Client: The target is a universal stress protein from Candidatus Methanomethylicaceae.

Target sequence: MKLDKENRIVVAVDLSPISELVMEEASMIAKSLNSDVQIISVISVPGLVVTESDVDRNESRGQEESYVALHKKLVDKYFSDSKLLVETKILYGDPVRKIAEYAEKTNSRMIVLGNRGMGRIQSFLLGSTSEGVIRNSKVSVLVVKK

Starting antibody Fv, numbered sequentially along each chain: VH: QVQLVQSGAEVKKPGESVKVSCKASGYTSDFDEIHWVRQAPGQGLEWMGWINLETGFTQYNEKFKGRVTITADKSTSTAYMELSSLRSEDTAVYYCARDYYFYYYWGQGTTVTVSS VL: DIQMTQSPSSLSASVGDRVTITCKASQNIYYSLAWYQQKPGKAPKLLISSARRLQSGVPSRFSGSGSGTDFTLTISSLQPEDFATYFCQQTFSSPLTFGQGTKVEIK

Computed backbone of the complex, before any changes:
């Protein structure tokens, strides 16, 4: 049995400004390939074991609301006139693992995500999430730079 | 293949609590969302909430938040739903369901009957 | 909360008929809509995700369409095994909500 990749791209975005550039590139690629699009964001919950504190619940709820709003905005801006199937998903856990795992388990053809430039020395380095996804993903990765 | 096996039927009196278990078997080393959904006799489906088995993170339908508690034991890949202050209206089949990368697997259901 | 309204609540049809069930969301949910089939005494079975993605093992006579607020499940040629209740579910935001169901009776 031959395993063919689905005609789907996974676009990982966060609340940073680079997400607009990531979506711009991803939308161009998706329209060119006539591909499905999965827009995903990961809420990082390192070391979190069920906590009932008002602070933790309010913080998680606020992050979820922000990502829902972001996803809606990006779908409206980049795909409102499109016939492509575009879906959104919010994941919880370690960003590197969840992004790589999501793309692999859905048999997607590629991951699109951003690289955040940082100061002079750091401007030559990938962010920890993008570097980790490249190292750990069996799916092709496109890194969008500023 | 992932399979969800729920605990057996329960008969309860008004005012009591019930705790239903949902054990995920098969490959479970990855992200797992376990949702709880109930269905009263002859009625539609009602989402109660969900838990991430790996992290313990939960969300609740506010309709049930004061009476429902969803927990998990990562070491046994088991989620639990506890509903307190039972009434006759809580008589329903309670399902767990797993969202697994576009595949949604359901447990067999647990009938909870609340009668005096 | 996003309300999901299905119509009709029930219908009767003959084997071979084309059956259409509609689902309306109270707000824009884009493509975040699932369709389920439930037979008596059984757990629901996912037929279609993302408004139109047919699940593996589901017969091709089932199809989904729509986006935004208006969605349709179509059974192109009803078979005896399609006697069941069908539910839509929005998967856009918490709390996840279901339509009230459509009972399809054969004959």
């Amino acid at each position: 049995m031959k395993l063919d990749k689905e005609n789907r791209i996974v676009v990982a975005v966060d609340l940073s400004p680079i997400s607009e550039l990531v979506m711009e590139e991803a939308s161009m690629i998706a329209k060119s390939l006539n591909s499905d699009v999965q827009i995903i964001s990961v809420i990082s919950v390192p070391g979190l074991v069920v906590t009932e504190s008002d602070v933790d619940r309010n913080e998680s709820r606020g992050q979820e609301e922000s990502y829902v709003a972001l996803h809606k905005k990006l779908v409206d801006k980049y795909f409102s006139d499109s016939k492509l199937l575009v879906e959104t998903k919010i994941l919880y856990g370690d960003p590197v693992r969840k992004i790589a795992e999501y793309a692999e388990k859905t048999n997607s053809r590629m991951i699109v995500l951003g690289n955040r430039g940082m100061g002079r020395i750091q401007s030559f380095l990938l962010g920890s999430t993008s570097e980790g996804v490249i190292r750990n993903s069996k799916v092709s990765v496109l890194v969008v730079k500023k | 293949q992932v399979q969800l096996v729920q605990s057996g039927a329960e008969v309860k009196k008004p005012g009591e609590s019930v705790k239903v278990s949902c054990k995920a078997s098969g490959y479970t080393s990855d992200f797992d969302e376990i949702h709880w959904v109930r269905q009263a006799p002859g009625q539609g489906l009602e989402w109660m909430g969900w838990i991430n088995l790996e992290t313990g993170f939960t969300q609740y339908n506010e309709k049930f938040k004061g009476r429902v508690t969803i927990t998990a034991d990562k070491s046994t890949s088991t989620a639990y739903m506890e509903l307190s202050s039972l009434r006759s209206e809580d008589t329903a089949v309670y399902y767990c369901a797993r969202d697994y990368y576009f595949y949604y697997y359901w447990g067999q259901g647990t009938t909870v009957t609340v009668s005096s | 909360d996003i309300q999901m309204t299905q119509s009709p609540s029930s219908l009767s049809a003959s084997v071979g008929d084309r059956v259409t069930i509609t689902c309306k969301a109270s707000q824009n949910i884009y493509y975040s809509l699932a369709w389920y089939q439930q037979k008596p005494g059984k757990a629901p079975k996912l037929l279609i995700s993302s408004a139109r993605r047919l699940q593996s093992g589901v017969p091709s006579r089932f199809s989904g369409s729509g986006s935004g607020t208006d969605f349709t499940l179509t059974i192109s040629s009803l078979q005896p095994e399609d006697f069941a209740t069908y539910f839509c579910q929005q998967t856009f935001s918490s709390p996840l909500t279901f339509g009230q169901g459509t009972k399809v009776e054969i004959k």

Consultant: Structures and outcomes alike are computed rather than measured, with each edit's effect inferred from a predicted model of the interface.

Client: The first step puts methionine in place of light-chain Tyr30, in CDR-L1. What happens?

Consultant: The tyrosine lies against the target's Lys72, Val75 and Asp76, hydrogen-bonding to the aspartate. The edit is predicted to improve binding, and this design becomes the parent, the basis for further edits. Methionine gives up Asp76, keeps Lys72 and Val75, and reaches the target's His71 and Thr88. A flexible, nonpolar chain may fit better between helix and strand, though contacts also shift elsewhere.

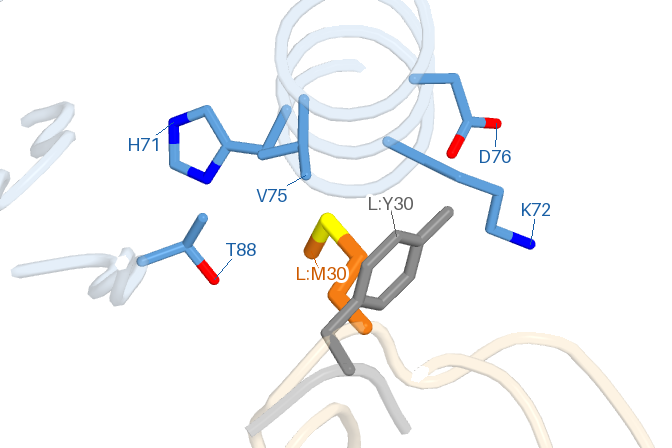
Methionine in place of light-chain Tyr30, with the old side chain gray, the new one orange, and target His71, Lys72, Val75, Asp76 and Thr88 blue. Only one of the repeated predictions is pictured each time, with dashes for its possible hydrogen bonds; the discussion ignores those that don't recur across predictions.

Client: What about leucine in place of heavy-chain Phe102, in CDR-H3?

Consultant: The ring rests on the target's Arg8, Gln38 and Thr106. The edit is predicted to be neutral, so the parent stays. Leucine loses Gln38 but holds the other contacts, suggesting that an aromatic ring is dispensable here.

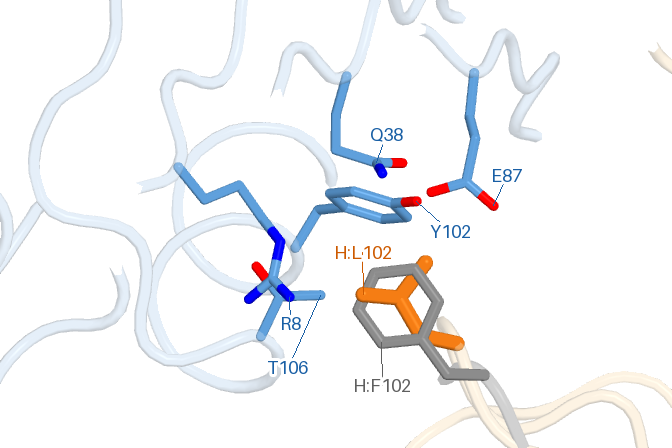
Leucine in place of heavy-chain Phe102, with target Arg8, Gln38, Glu87, Tyr102 and Thr106.

Client: And threonine in place of light-chain Ser32, together with glutamate in place of light-chain Arg53?

Consultant: Ser32, in CDR-L1, only grazes the target's Thr88. Arg53, in CDR-L2, forms salt bridges with the target's Asp36 and Glu87 and leans on its Leu85, despite the like charge of its Arg8 nearby. Predicted affinity is far lower, and no reliable pose emerges. Glutamate facing those acids would plausibly be repelled, but this step cannot separate the edits.

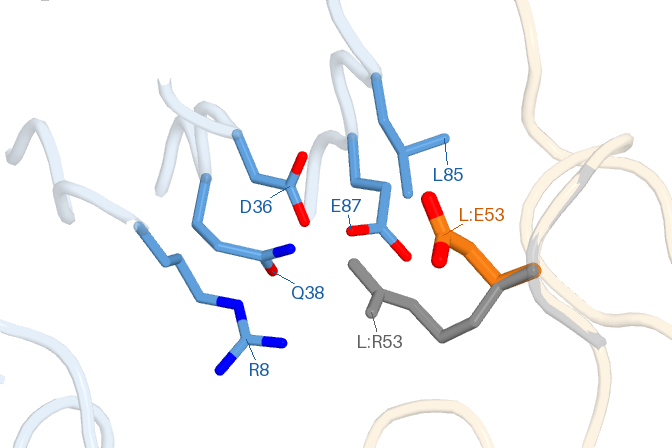
Glutamate in place of light-chain Arg53, laid onto the parent's pose, with target Arg8, Asp36, Gln38, Leu85 and Glu87.

Client: How does glycine in place of heavy-chain Tyr100 fare, combined with leucine in place of light-chain Met30?

Consultant: Tyr100, in CDR-H3, has no consistent target contact in this parent, while Met30 touches the target's His71, Lys72, Val75 and Thr88. The pair scores above the parent and is carried forward. Glycine makes no steady contact either, leucine lies on Lys72 and Val75, and heavy-chain Gln59 gains a hydrogen bond to the target's Tyr92. Glycine may let its loop relax, or leucine may fit more snugly; neither can be credited alone.

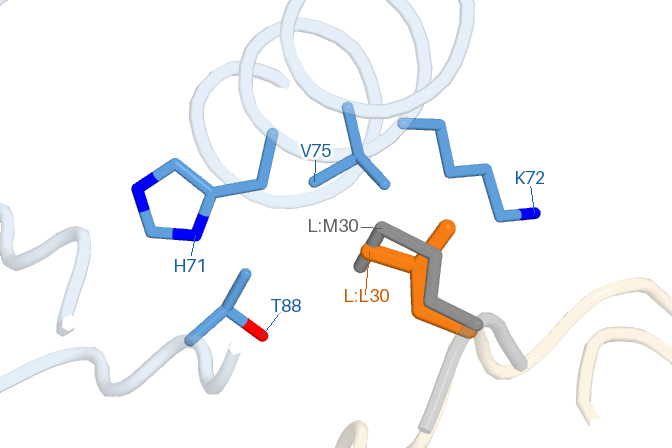
Leucine in place of light-chain Met30, with target His71, Lys72, Val75 and Thr88.

Client: Next is lysine in place of heavy-chain Tyr101.

Consultant: This CDR-H3 ring sits against Tyr102, Lys105 and Thr106 on a target helix. The variant is expected to be a much weaker binder. Lysine finds no stable contact, and backbone hydrogen bonds to the target's Val49 and Lys72 vanish elsewhere. The broad ring probably anchors the loop in a way that a thin, positive chain near the target's Lys105 cannot.

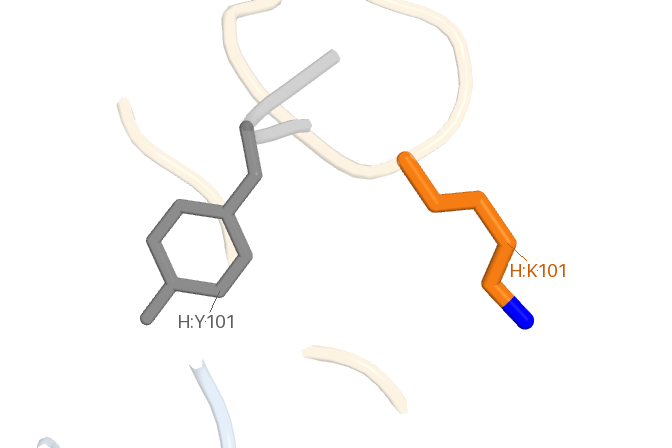
Lysine in place of heavy-chain Tyr101, with the old binder laid onto the new pose and no target residue near enough to draw.

Client: What does phenylalanine in place of light-chain Ser50 do?

Consultant: That CDR-L2 serine nestles against the target's Glu87 and hydrogen-bonds to it. The edit is predicted to impair binding severely. Phenylalanine still touches Glu87 but cannot make the bond, and heavy-chain Gln59 loses its bond to the target's Tyr92. A bulky ring likely crowds a carboxylate that suits a small hydroxyl.

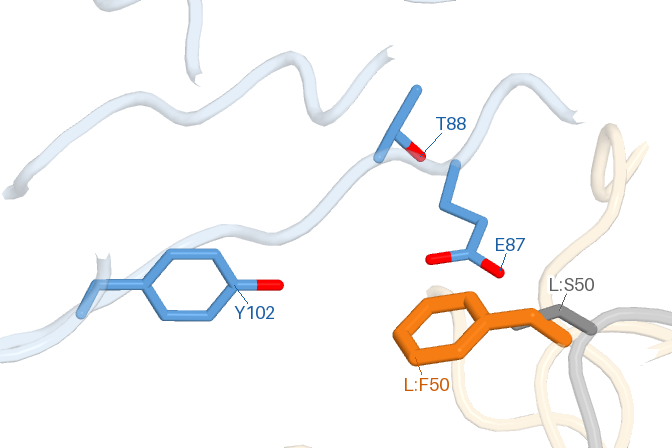
Phenylalanine in place of light-chain Ser50, with target Glu87, Thr88 and Tyr102.

Client: And arginine in place of heavy-chain Gln59, in CDR-H2?

Consultant: The glutamine hydrogen-bonds to the target's Glu64 and Tyr92. Predicted affinity is about unchanged, and the parent stands. Arginine makes a salt bridge with Glu64 and a hydrogen bond to the target's Ser60, but loses Tyr92 and approaches the target's positive Arg61. The gains and costs may cancel.

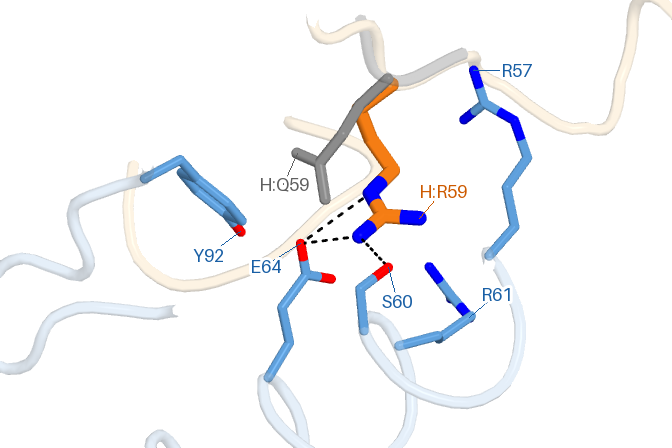
Arginine in place of heavy-chain Gln59, with target Arg57, Ser60, Arg61, Glu64 and Tyr92.

Client: What of aspartate in place of heavy-chain Phe57?

Consultant: Also in CDR-H2, this ring lies among the target's Val45, Val49, Val55 and Tyr92. The edit is predicted to be strongly deleterious, leaving no dependable model of the complex. A short, charged side chain would probably leave this hydrophobic patch uncovered and be costly to bury.

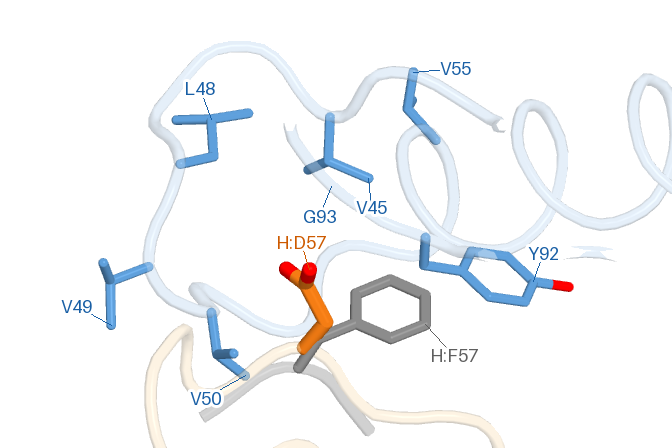
Aspartate in place of heavy-chain Phe57, with target Val45, Leu48, Val49, Val50, Val55, Tyr92 and Gly93.

Client: Suppose tyrosine goes in place of light-chain Arg53, alone.

Consultant: The arginine still pairs with the target's Asp36 and Glu87 and rests on its Leu85. This variant scores far below the parent and has no trustworthy pose. Tyrosine could offer packing but no salt bridges. Since the glutamate variant also lacks the positive charge, that charge appears important here.

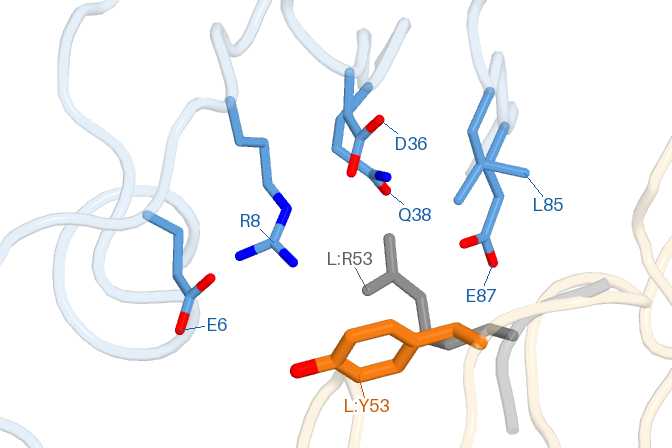
Tyrosine in place of light-chain Arg53, with target Glu6, Arg8, Asp36, Gln38, Leu85 and Glu87.

Client: How about phenylalanine in place of light-chain Leu30?

Consultant: Leucine sits against the target's Lys72 and Val75. Predicted affinity is much lower, and the binder's placement becomes uncertain. Given that methionine also outscores the original tyrosine, the site seems to prefer aliphatic chains to rigid rings. Tyrosine's hydrogen bond to the target's Asp76 may partly compensate for its ring, an option phenylalanine lacks.

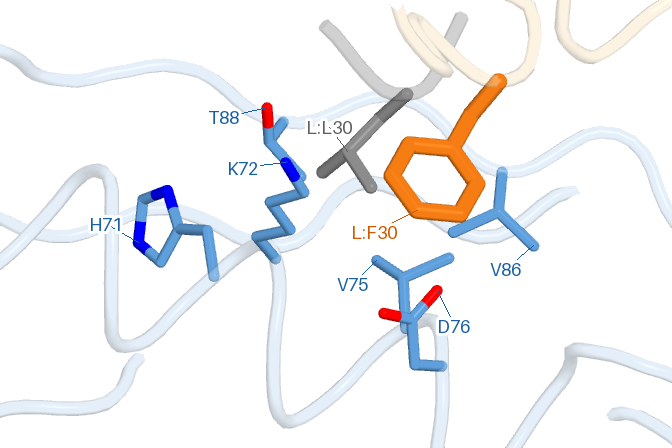
Phenylalanine in place of light-chain Leu30, with target His71, Lys72, Val75, Asp76, Val86 and Thr88.

Client: And aspartate in place of light-chain Ser94, in CDR-L3?

Consultant: The serine's backbone hydrogen-bonds to the target's Glu64. A far weaker binder is expected. The bond disappears, and aspartate puts its negative charge beside that glutamate. Repulsion likely explains how a side-chain edit undoes a backbone contact.

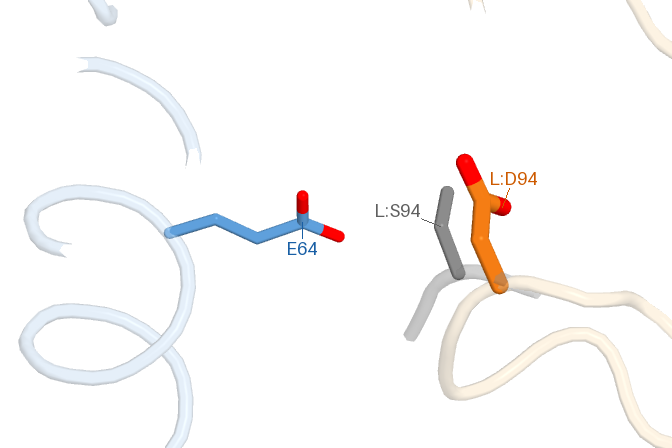
Aspartate in place of light-chain Ser94, with target Glu64.

Client: What follows from arginine in place of heavy-chain Thr58?

Consultant: This CDR-H2 threonine hydrogen-bonds to the target's Arg57 through both backbone and side chain. The variant scores about level with the parent, which is retained. Arginine drops those bonds and lies against the target's Glu52, so one contact may be standing in for another.

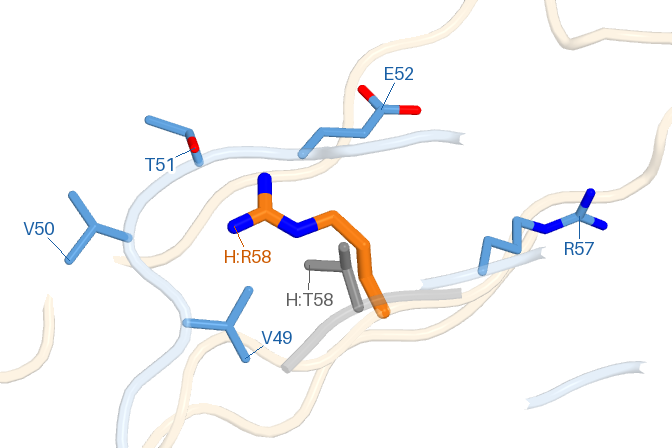
Arginine in place of heavy-chain Thr58, with target Val49, Val50, Thr51, Glu52 and Arg57.

Client: Then comes arginine in place of light-chain Ser50.

Consultant: The serine's partner remains the target's Glu87. The edit is predicted to impair binding greatly, and no convincing pose results. The charge looks complementary, but light-chain Arg53 already engages that glutamate. Together with the phenylalanine result, this suggests there is too little room for a large side chain.

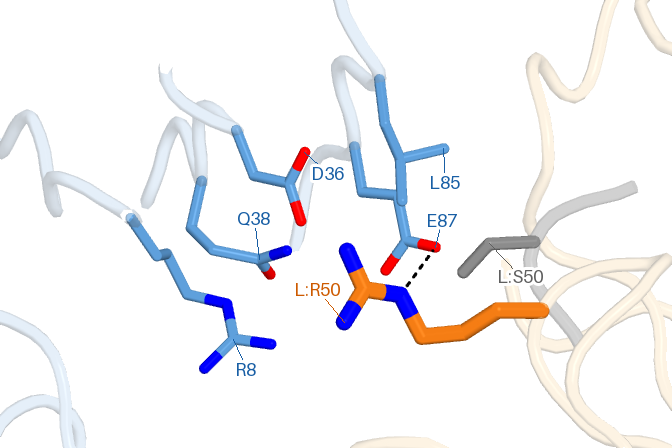
Arginine in place of light-chain Ser50, with target Arg8, Asp36, Gln38, Leu85 and Glu87.

Client: What about asparagine in place of light-chain Tyr31?

Consultant: This CDR-L1 ring rests on Val86, in a target strand. The edit is predicted to be beneficial and passes into the parent. Asparagine hydrogen-bonds to the backbone of Val86. A compact amide probably suits the strand's available polar groups better than a ring does.

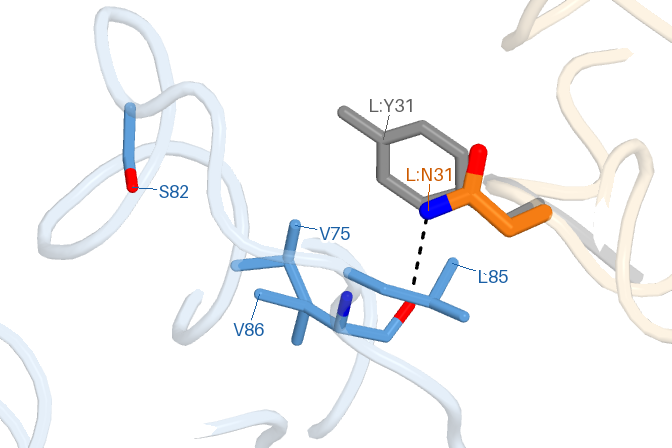
Asparagine in place of light-chain Tyr31, with target Val75, Ser82, Leu85 and Val86.

Client: And leucine in place of light-chain Phe92?

Consultant: From CDR-L3, the phenylalanine touches Val68 and Lys72 on a target helix. Predicted affinity is higher, making this the new parent. Leucine keeps only Val68. A smaller hydrophobic group may sit more comfortably, but the contacts alone do not explain the gain.

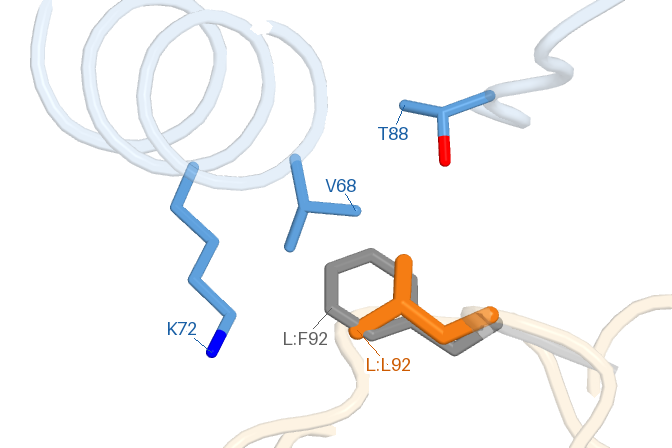
Leucine in place of light-chain Phe92, with target Val68, Lys72 and Thr88.

Client: How does valine in place of heavy-chain Thr55 do, with asparagine in place of heavy-chain Phe102?

Consultant: Thr55, in CDR-H2, touches the target's Gly47 and shares a backbone hydrogen bond with its Val49. Phe102 lies on the target's Gln38 and Thr106. The combination is predicted to be neutral and is not kept. Valine touches the target's Val45 and Gly47 without that bond, and asparagine turns to the target's Lys105. New salt bridges, from heavy-chain Asp32 and Glu33 to the target's Lys105 and Lys89 respectively, may offset the losses, though the edits' separate effects are unknown.

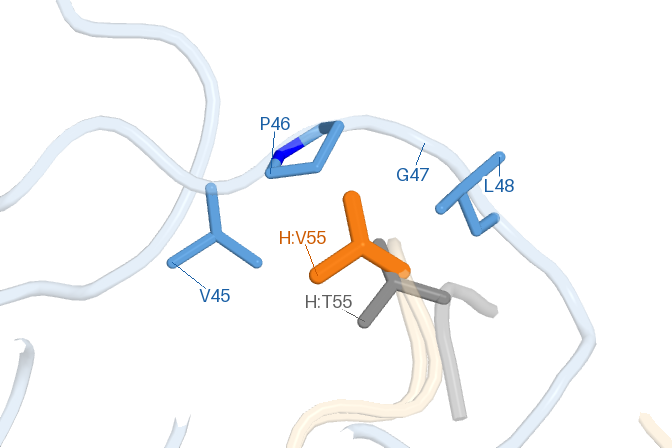
Valine in place of heavy-chain Thr55, with target Val45, Pro46, Gly47 and Leu48.

Client: And arginine in place of heavy-chain Phe57?

Consultant: In this parent, the ring covers the target's Val45, Val55 and Tyr92. The variant scores below the parent. Arginine merely brushes the target's Glu52, Arg57, Ser60 and Tyr92, and neighboring heavy-chain Thr55 and Thr58 lose contacts, although heavy-chain Glu54 gains a salt bridge to the target's Lys98. As with aspartate, a charged group seems a poor cover for this patch.

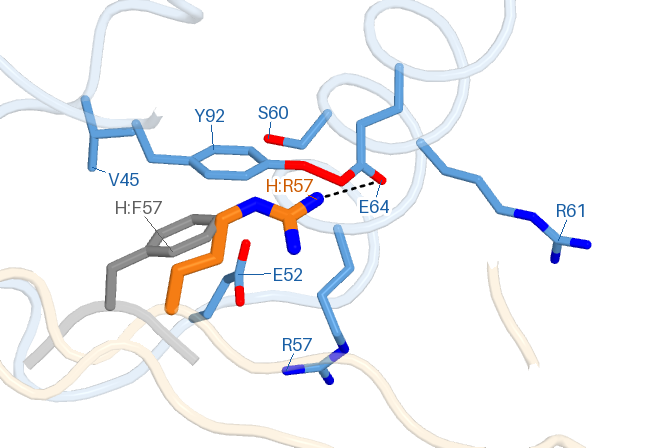
Arginine in place of heavy-chain Phe57, with target Val45, Glu52, Arg57, Ser60, Arg61, Glu64 and Tyr92.

Client: Which design comes out best overall?

Consultant: The one with heavy-chain Gly100 and light-chain Leu30, Asn31 and Leu92. It is expected to be a much stronger binder than the starting design, and its interface is modelled with confidence.

Final sequence: VH: QVQLVQSGAEVKKPGESVKVSCKASGYTSDFDEIHWVRQAPGQGLEWMGWINLETGFTQYNEKFKGRVTITADKSTSTAYMELSSLRSEDTAVYYCARDGYFYYYWGQGTTVTVSS VL: DIQMTQSPSSLSASVGDRVTITCKASQNILNSLAWYQQKPGKAPKLLISSARRLQSGVPSRFSGSGSGTDFTLTISSLQPEDFATYFCQQTLSSPLTFGQGTKVEIK

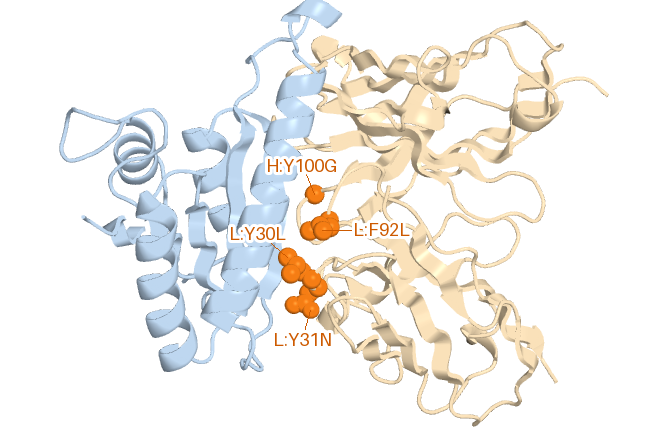
The final complex, with the target pale blue, the binder pale orange and side chains that differ from the start as orange spheres.

Client: So what does this target want from a binder?

Consultant: On the heavy chain, the predictions favor aromatic anchors: Phe57 on the target's Val45, Val55 and Tyr92, and Tyr101 on its Leu91, Tyr102 and Lys105. Heavy-chain positions 58, 59 and 102 appear more tolerant.

On the light chain, they favor aliphatic residues at 30 and 92, against the target helix bearing Val68, Lys72 and Val75, and a small amide at 31 for the backbone of its Val86. The target's acidic Asp36 and Glu87 are best met by positive Arg53, with small, polar Ser50 also bonding to Glu87.

They argue against charged replacements for the heavy-chain anchors and, on the light chain, against a ring at 30, bulk at 50, losing the charge at 53, or an acid at 94 beside the target's Glu64.